Side-chain recognition between a minibinder and a bacterial amidase

The target was an N-acetylmuramoyl-L-alanine amidase from Ramlibacter, possibly a single domain of it. Enzymes of this class cleave the bacterial cell wall. The site combined a partly hydrophobic helix face with loops bearing glycines, cysteines and acidic residues.

Target sequence: MDAPDVINRLQWGARPFKGQPRPLGAVQQIVVHHAGGYGAATRQEGARQVAALQKLHQGPQCNCPDIAYHFLVDSGGHIYQGRPFLGGDTLDDVPEFALGGHILNVDSHKLGICLLGCFDAEGGECCDTPTPEALDALERLLAFLCRHYGVHPADILTHRDFVPTTCPGEKLYRAVSQLRGRMVEHVA

Starting binder, a helical design of 63 residues: GEEEMEKEIKELMKEMHPHSIEETMELIKERFPNGDPSLKEKALLLYQMGDKEAFKEVAKQLM

Computed backbone of the complex, before any changes:
Amino acid sequence: MDAPDVINRLQWGARPFKGQPRPLGAVQQIVVHHAGGYGAATRQEGARQVAALQKLHQGPQCNCPDIAYHFLVDSGGHIYQGRPFLGGDTLDDVPEFALGGHILNVDSHKLGICLLGCFDAEGGECCDTPTPEALDALERLLAFLCRHYGVHPADILTHRDFVPTTCPGEKLYRAVSQLRGRMVEHVA
Amino acid sequence: GEEEMEKEIKELMKEMHPHSIEETMELIKERFPNGDPSLKEKALLLYQMGDKEAFKEVAKQLM
Repeated sequence: MDAPDVINRLQWGARPFKGQPRPLGAVQQIVVHHAGGYGAATRQEGARQVAALQKLHQGPQCNCPDIAYHFLVDSGGHIYQGRPFLGGDTLDDVPEFALGGHILNVDSHKLGICLLGCFDAEGGECCDTPTPEALDALERLLAFLCRHYGVHPADILTHRDFVPTTCPGEKLYRAVSQLRGRMVEHVA
Repeated sequence: GEEEMEKEIKELMKEMHPHSIEETMELIKERFPNGDPSLKEKALLLYQMGDKEAFKEVAKQLM
């Protein structure tokens, strides 16, 4: 199984990681988030959004060393590298990962994937629907990560599984639950 | 009052939804021209993180 195509940090115009990246450790869980806003569908707009998220996270209110997530996915199904890889250049190298910043105080061993958009329940302040393109890209990325990093599909989780938040939104939460169920059945 | 303020914030959140991060910041600046710049950035961060209740509390301070 080859890695899906990933738009790297140079390609979306990433700023440097601030300071020295710390290792994530062995990947034990993969955690899905949403960005809580506009779900960009084109590569140009998605790259711009990822760069804007990095700038926001590196700003004074968060003062984070980098964008919080290891990967991001836009509504067109484009996959973006978040935090830098350690010991490799591409996902096909099966690199180690840097420590994330996507779950307060519990980031060790947890790889974070963020879908651009806001996927709250119908009738909320925002209620995008995850696109087939984004969910297909997410599934291909998850399949690669589970296989090559030894993560059981039952350990594909969401932000709200760890802390009191609505992230990744009810619609994406349900989509991840369905995807996890299919993947668990496939390996059984 | 509190009820009117809450209603205005809900309408603002709906207006923010179709916009990029950069456009959302510009909307916040336009809506709260005299607001503390650090509170505007905090509001944007909380909105992005999906902490809608914390966002609403910061938005009340900007009003």

All structures and binding outcomes here were computed, and none was measured experimentally. Each trial was made on, and compared with, the best binder so far, called the working design.

Trial 1. The substitution E53→K reversed the charge of a fourth-helix binder residue that had no persistent target contact. Should the binder carry it, affinity was predicted to hold roughly steady. The lysine also found no partner, which probably explained the indifference, although binder I21 lost its backbone hydrogen bond to target Q49. The starting design was kept.

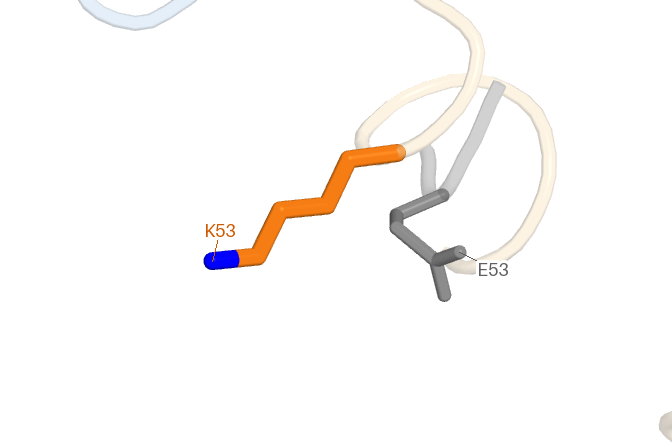
E53→K, with no target residue near enough to draw; close-ups show old side chains in gray, new ones in orange and target residues in blue. Dashes in these pictures mark polar contacts in a single prediction; the text goes by what most predictions agree on, which may be fewer bonds.

Trial 2. P18→H replaced a first-helix proline that grazed target Y38. The resulting complex was predicted to be tighter, and the variant became the working design. The histidine itself only brushed Y38, but binder H17 gained a backbone hydrogen bond with that residue, binder S20 met target Q49, and binder Y47 met target G36. Removing the rigid proline may have let the neighboring backbone settle.

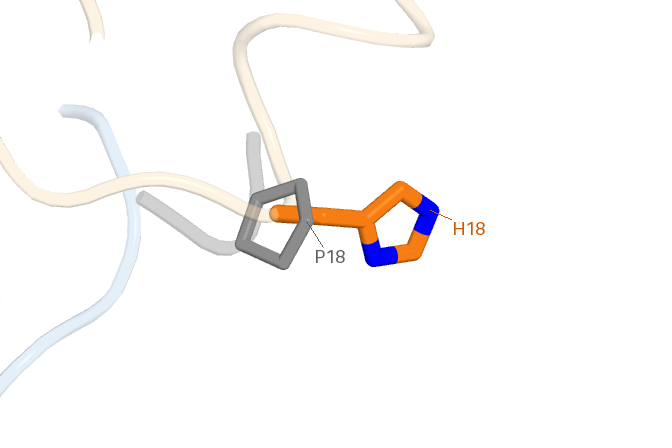
P18→H, with no target residue within drawing range.

Trial 3. K40→I changed a third-helix residue without lasting contacts, while K52→F removed a fourth-helix lysine salt-bridged to target D120 and E125. Carrying both, the binder was expected to attach less firmly, and they were dropped. The phenylalanine lay against target E125 and T166, and the contacts gained in trial 2 disappeared. An aromatic ring plausibly suited the acidic patch poorly, though its effect was not isolated.

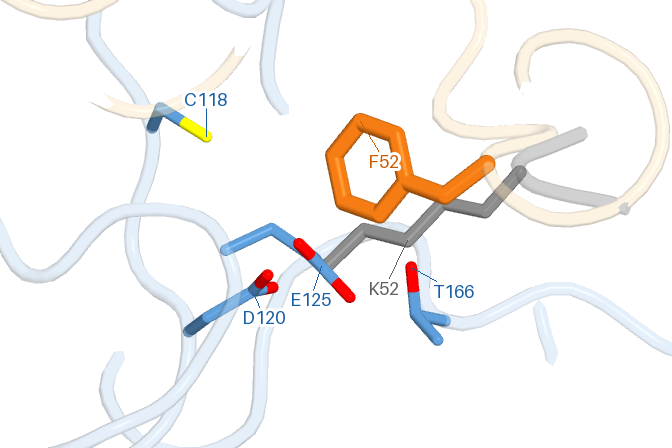
K52→F beside target C118, D120, E125 and T166.

Trial 4. K42→V and L45→F altered the third helix, where the lysine rested on target Q61 and the leucine on target L56, Q61 and C62. With these in place, predicted binding was far weaker, and neither was kept. The model could not place the binder reliably. The ring may have crowded the leucine's niche, or the short valine may have fallen short of Q61.

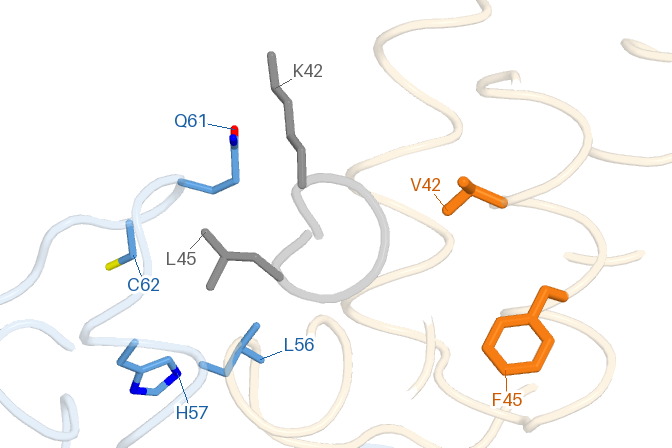
L45→F and K42→V, overlaid on the earlier design's pose, with target L56, H57, Q61 and C62.

Trial 5. K14→R exchanged a first-helix lysine that lightly touched target E125. Should the binder carry arginine there, its affinity was predicted to fall, so the lysine stayed. No dependable binding arrangement emerged. The charge was conserved and the old contact marginal, leaving the loss unexplained.

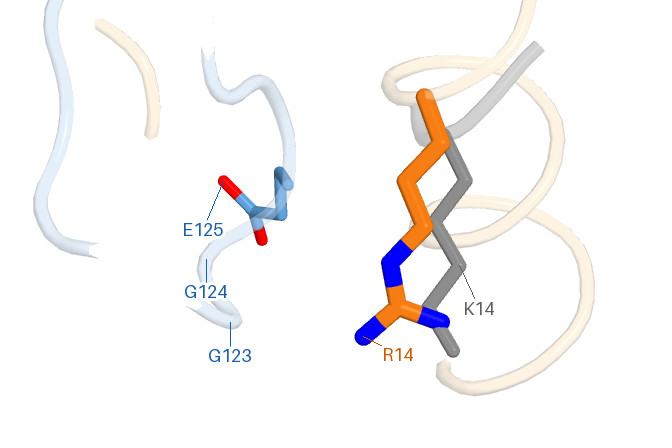
K14→R near target G123, G124 and E125.

Trial 6. H18→R, K40→I and Q48→K came together. The histidine skimmed target Y38, the lysine had no regular partner, and the third-helix glutamine lay on target L53 and L56 while hydrogen-bonding to H57 and Y69. The modelled complex was much looser, its geometry uncertain, and the set was discarded. Burying a charge near the leucines could have been costly, but no single substitution could be blamed.

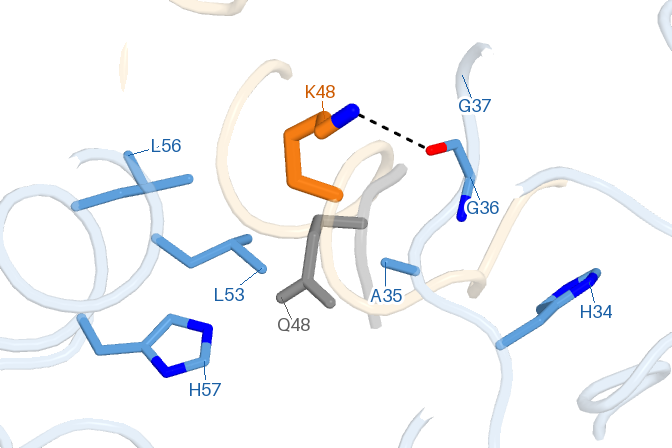
Q48→K among target H34, A35, G36, G37, L53, L56 and H57.

Trial 7. H17→Y replaced a histidine that lay against target C126 and D128, hydrogen-bonded to D128, and bonded backbone to backbone with target Y38. Carrying tyrosine, the binder was predicted to attach less firmly, and the working design stood. Its placement was unresolved, but the larger ring may have been hard to fit between the target's loops.

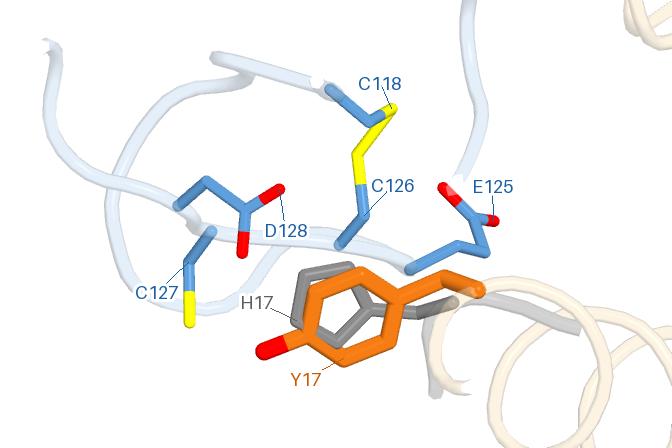
H17→Y beside target C118, E125, C126, C127 and D128.

Trial 8. H19→W and G50→H changed binder loop residues whose backbones hydrogen-bonded to target Y38 and T165, respectively. With both in place, computed binding was far weaker, with no trustworthy docking, and both were abandoned. Backbone bonds need a close approach, which added bulk at either position might have prevented.

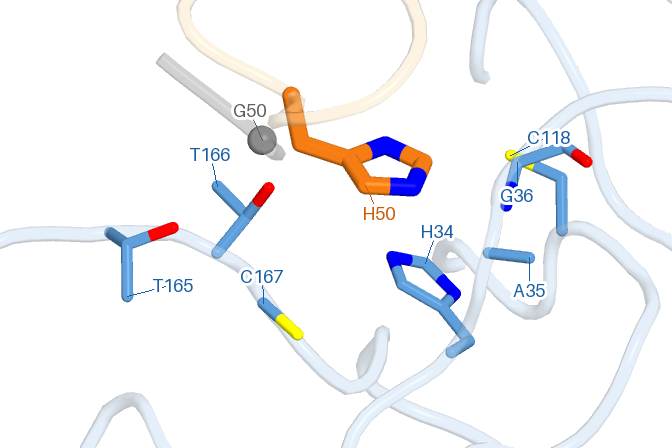
G50→H near target H34, A35, G36, C118, T165, T166 and C167.

Trial 9. S38→N, Y47→L and K52→M replaced a serine with a backbone hydrogen bond to target Q61, a tyrosine resting on target G36, and the lysine paired with target D120 and E125. Should the binder carry all three, affinity was expected to fall, and none was retained. The binding mode remained uncertain. Methionine could not form salt bridges, a possible cost that could not be separated from the other changes.

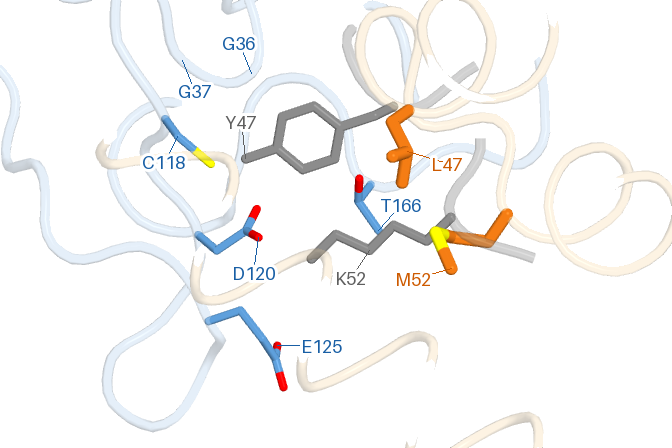
K52→M and Y47→L with target G36, G37, C118, D120, E125 and T166.

Trial 10. Q48→Y replaced the glutamine that touched target L53 and L56 and hydrogen-bonded to H57 and Y69. The complex bearing tyrosine was predicted to be tighter, and this became the working design. The ring settled on target G36 and G37, and binder I21 regained its bond to target Q49, although backbone bonds to target Y38 were lost. Glycines leave the main chain exposed, and covering that flat surface apparently outweighed the glutamine's hydrogen bonds.

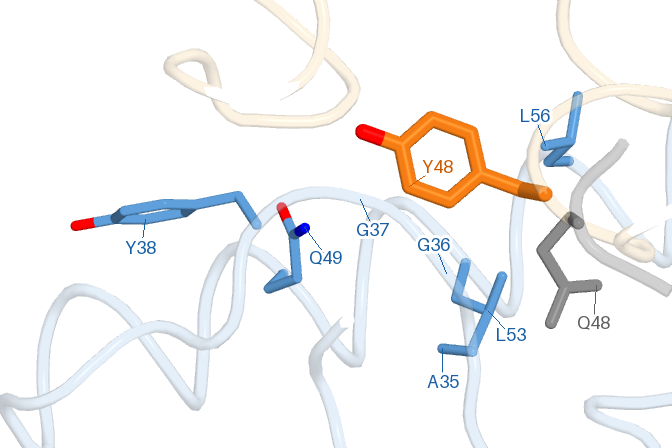
Q48→Y among target A35, G36, G37, Y38, Q49, L53 and L56.

Trial 11. H17→S, T24→N and E53→K were combined. The histidine touched target G37 and C126 and hydrogen-bonded to D128 and the G37 backbone; the other two had no stable contacts. Carrying the three, the binder was expected to attach more firmly, and all went forward. Binder S17 kept the C126 contact and, along with H19, formed backbone bonds with target Y38. Binder Y47 lay on target G36 and bonded to the G37 backbone, while N24 and K53 remained unengaged. The small serine may have allowed a closer approach, but was not tested alone.

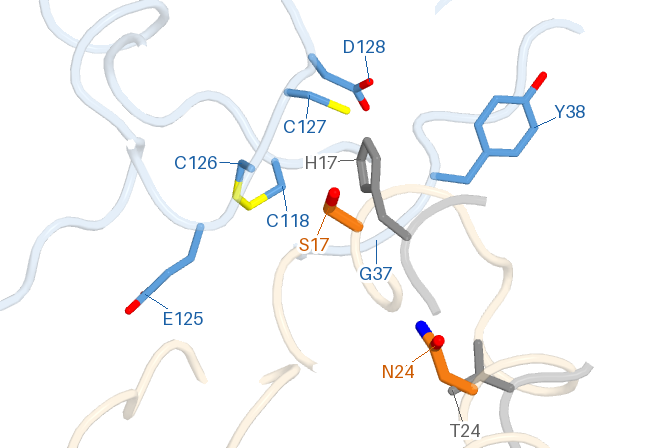
H17→S and T24→N, shown with target G37, Y38, C118, E125, C126, C127 and D128.

Trial 12. E41→H and Y47→Q changed third-helix residues, the glutamate lying against target P60 and Q61 and the tyrosine engaging target G36 and G37. With the pair in place, predicted binding was much weaker, and the working design was unchanged. No convincing complex was found. Either substitution could have removed useful packing.

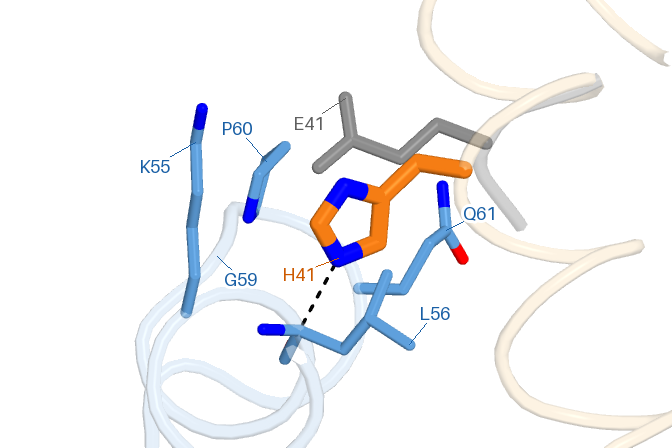
E41→H near target K55, L56, G59, P60 and Q61.

Trial 13. S38→Y enlarged the binder's third-helix serine, whose backbone hydrogen-bonded to target Q61. Should the binder carry it, affinity was predicted to fall sharply, so serine remained. The ring leaned on Q61, but the bond vanished. Binder L45 also left target L56, and binder K52 lost target E125 and T166. Such distant losses suggested that the bulky ring had shifted the whole binder.

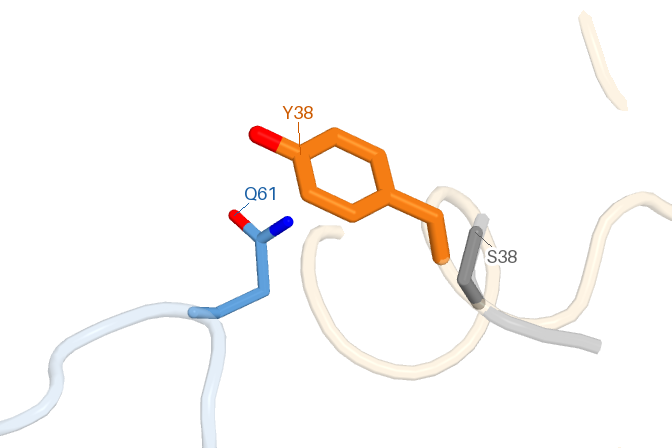
S38→Y beside target Q61.

Trial 14. S17→N, I21→T and S38→D were made together. Binder S17 engaged target Y38 and C126, second-helix I21 covered target A52 and L53 and bonded through its backbone to Q49, and S38 bonded to target Q61. The computed complex was far looser, and the set was rejected. Most local contacts survived, but the Q49 bond went, as did those from binder K52 to target E125 and T166. Polar threonine may have suited the hydrophobic patch less well, though the cause was not isolated.

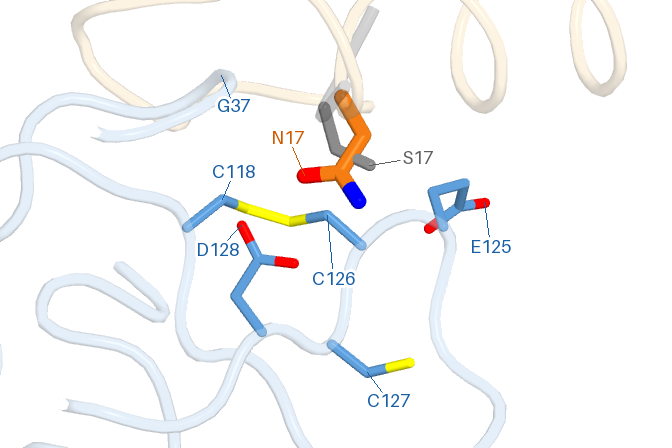
S17→N with target G37, C118, E125, C126, C127 and D128.

Trial 15. E41→Q neutralized the glutamate that rested on target P60 and Q61. Carrying glutamine, the binder was predicted to attach less firmly, and the change was not adopted. The new side chain only grazed target L56, P60 and Q61. Gains elsewhere, including binder L45 against target H57, apparently did not compensate. The charge may have helped position the glutamate, although no salt bridge to the target was seen.

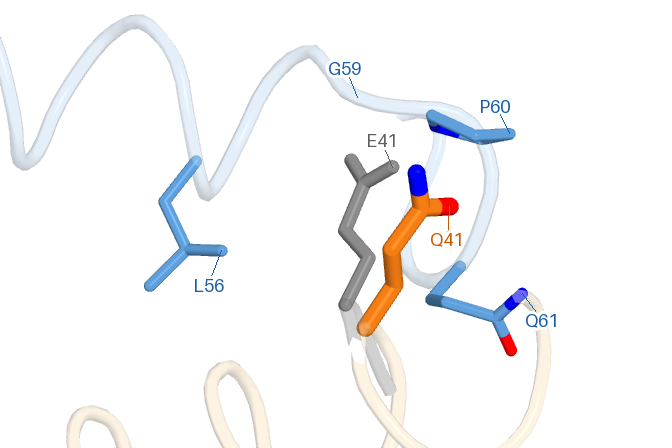
E41→Q near target L56, G59, P60 and Q61.

Trial 16. H18→K replaced a histidine then resting on target C127, and S20→T a loop serine that skimmed target Y38 and Q49. With both in place, modelled binding was stronger, and the variant became the working design. The lysine merely brushed Y38, while the threonine packed against Q49. Its added methyl group offered a plausible explanation, but the two contributions were not separated.

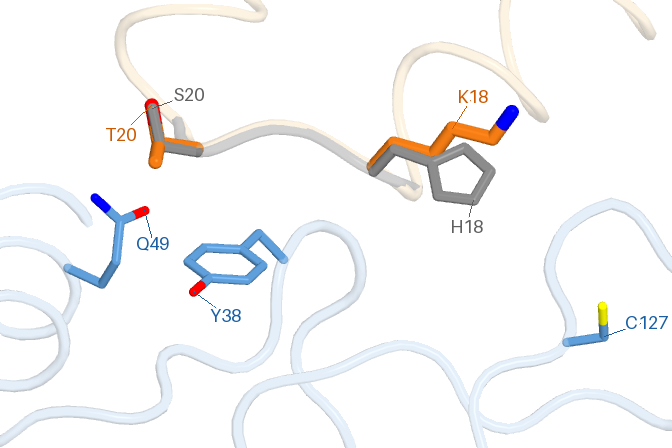
S20→T and H18→K with target Y38, Q49 and C127.

Trial 17. E41→H, this time alone, replaced the glutamate lying on target P60 and Q61. Should the binder carry it, affinity was expected to fall, and glutamate was retained. The histidine made only glancing contact with target L56 and Q61, and binder K52 lost its salt bridge to target E125. Like glutamine, histidine seemed unable to reproduce the glutamate's fit against this loop.

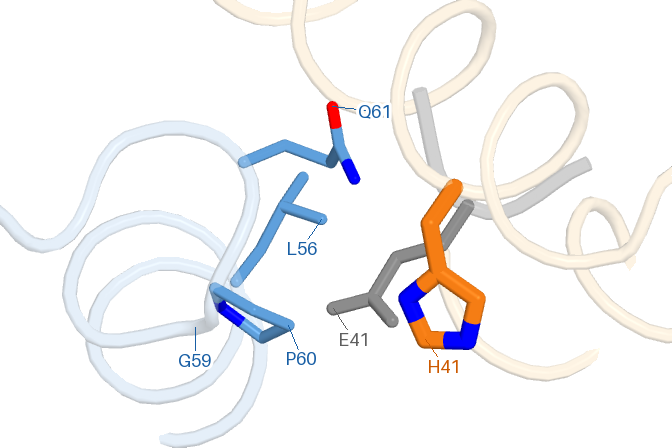
E41→H beside target L56, G59, P60 and Q61.

Trial 18. Y47→I replaced the tyrosine that covered target G36 and hydrogen-bonded to the G37 backbone. The complex was predicted to be much looser, and the substitution was dropped. Isoleucine scarcely reached G36 and made no such bond, while contacts with target C118, P60 and E125 were lost elsewhere. The glycine loop probably needed tyrosine's flat ring and polar tip, a combination also absent from the leucine and glutamine tried earlier.

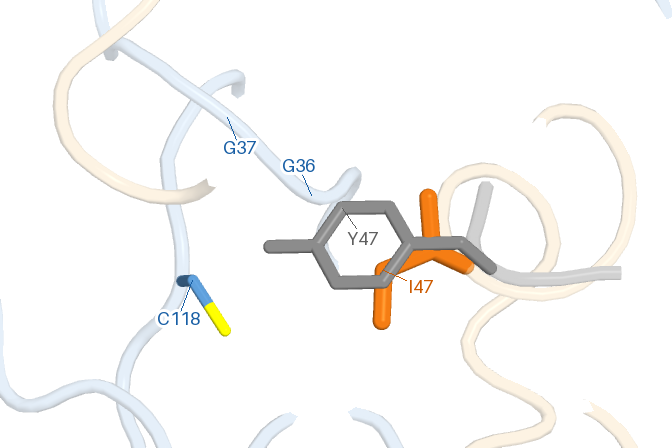
Y47→I near target G36, G37 and C118.

The best design came from trial 16 and differed from the start by H17→S, P18→K, S20→T, T24→N, Q48→Y and E53→K. Its interface was modelled with confidence, and its predicted binding was far stronger than the starting binder's.

Final sequence: GEEEMEKEIKELMKEMSKHTIEENMELIKERFPNGDPSLKEKALLLYYMGDKKAFKEVAKQLM

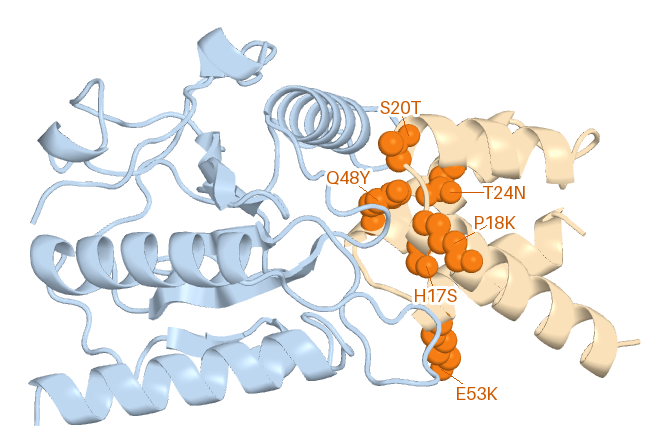
The final complex, with the target in pale blue, the binder in pale orange and the substituted side chains as orange spheres.

The predictions favored tyrosines at binder positions 47 and 48 over target G36 and G37, with Y48 also reaching target L53 and L56 in the final design. Aliphatic binder residues I21, L44 and L45 covered the target's helix face, and glutamate was preferred at binder position 41 against target P60 and Q61. Binder K52 and K56 supplied positive charge to the acidic patch of target D120 and E125.

Around this core, the favored design had small side chains at binder positions 17, 38 and 50, threonine at 20, and backbone bonds from H19, I21, S38 and G50 to the target. The predictions argued against proline at 18, arginine at 14, tyrosine at 17 or 38, and replacing E41 or Y47. Removing the charge at 52 and enlarging residue 45 or 50 also appeared unfavorable, though these were tested only alongside other substitutions.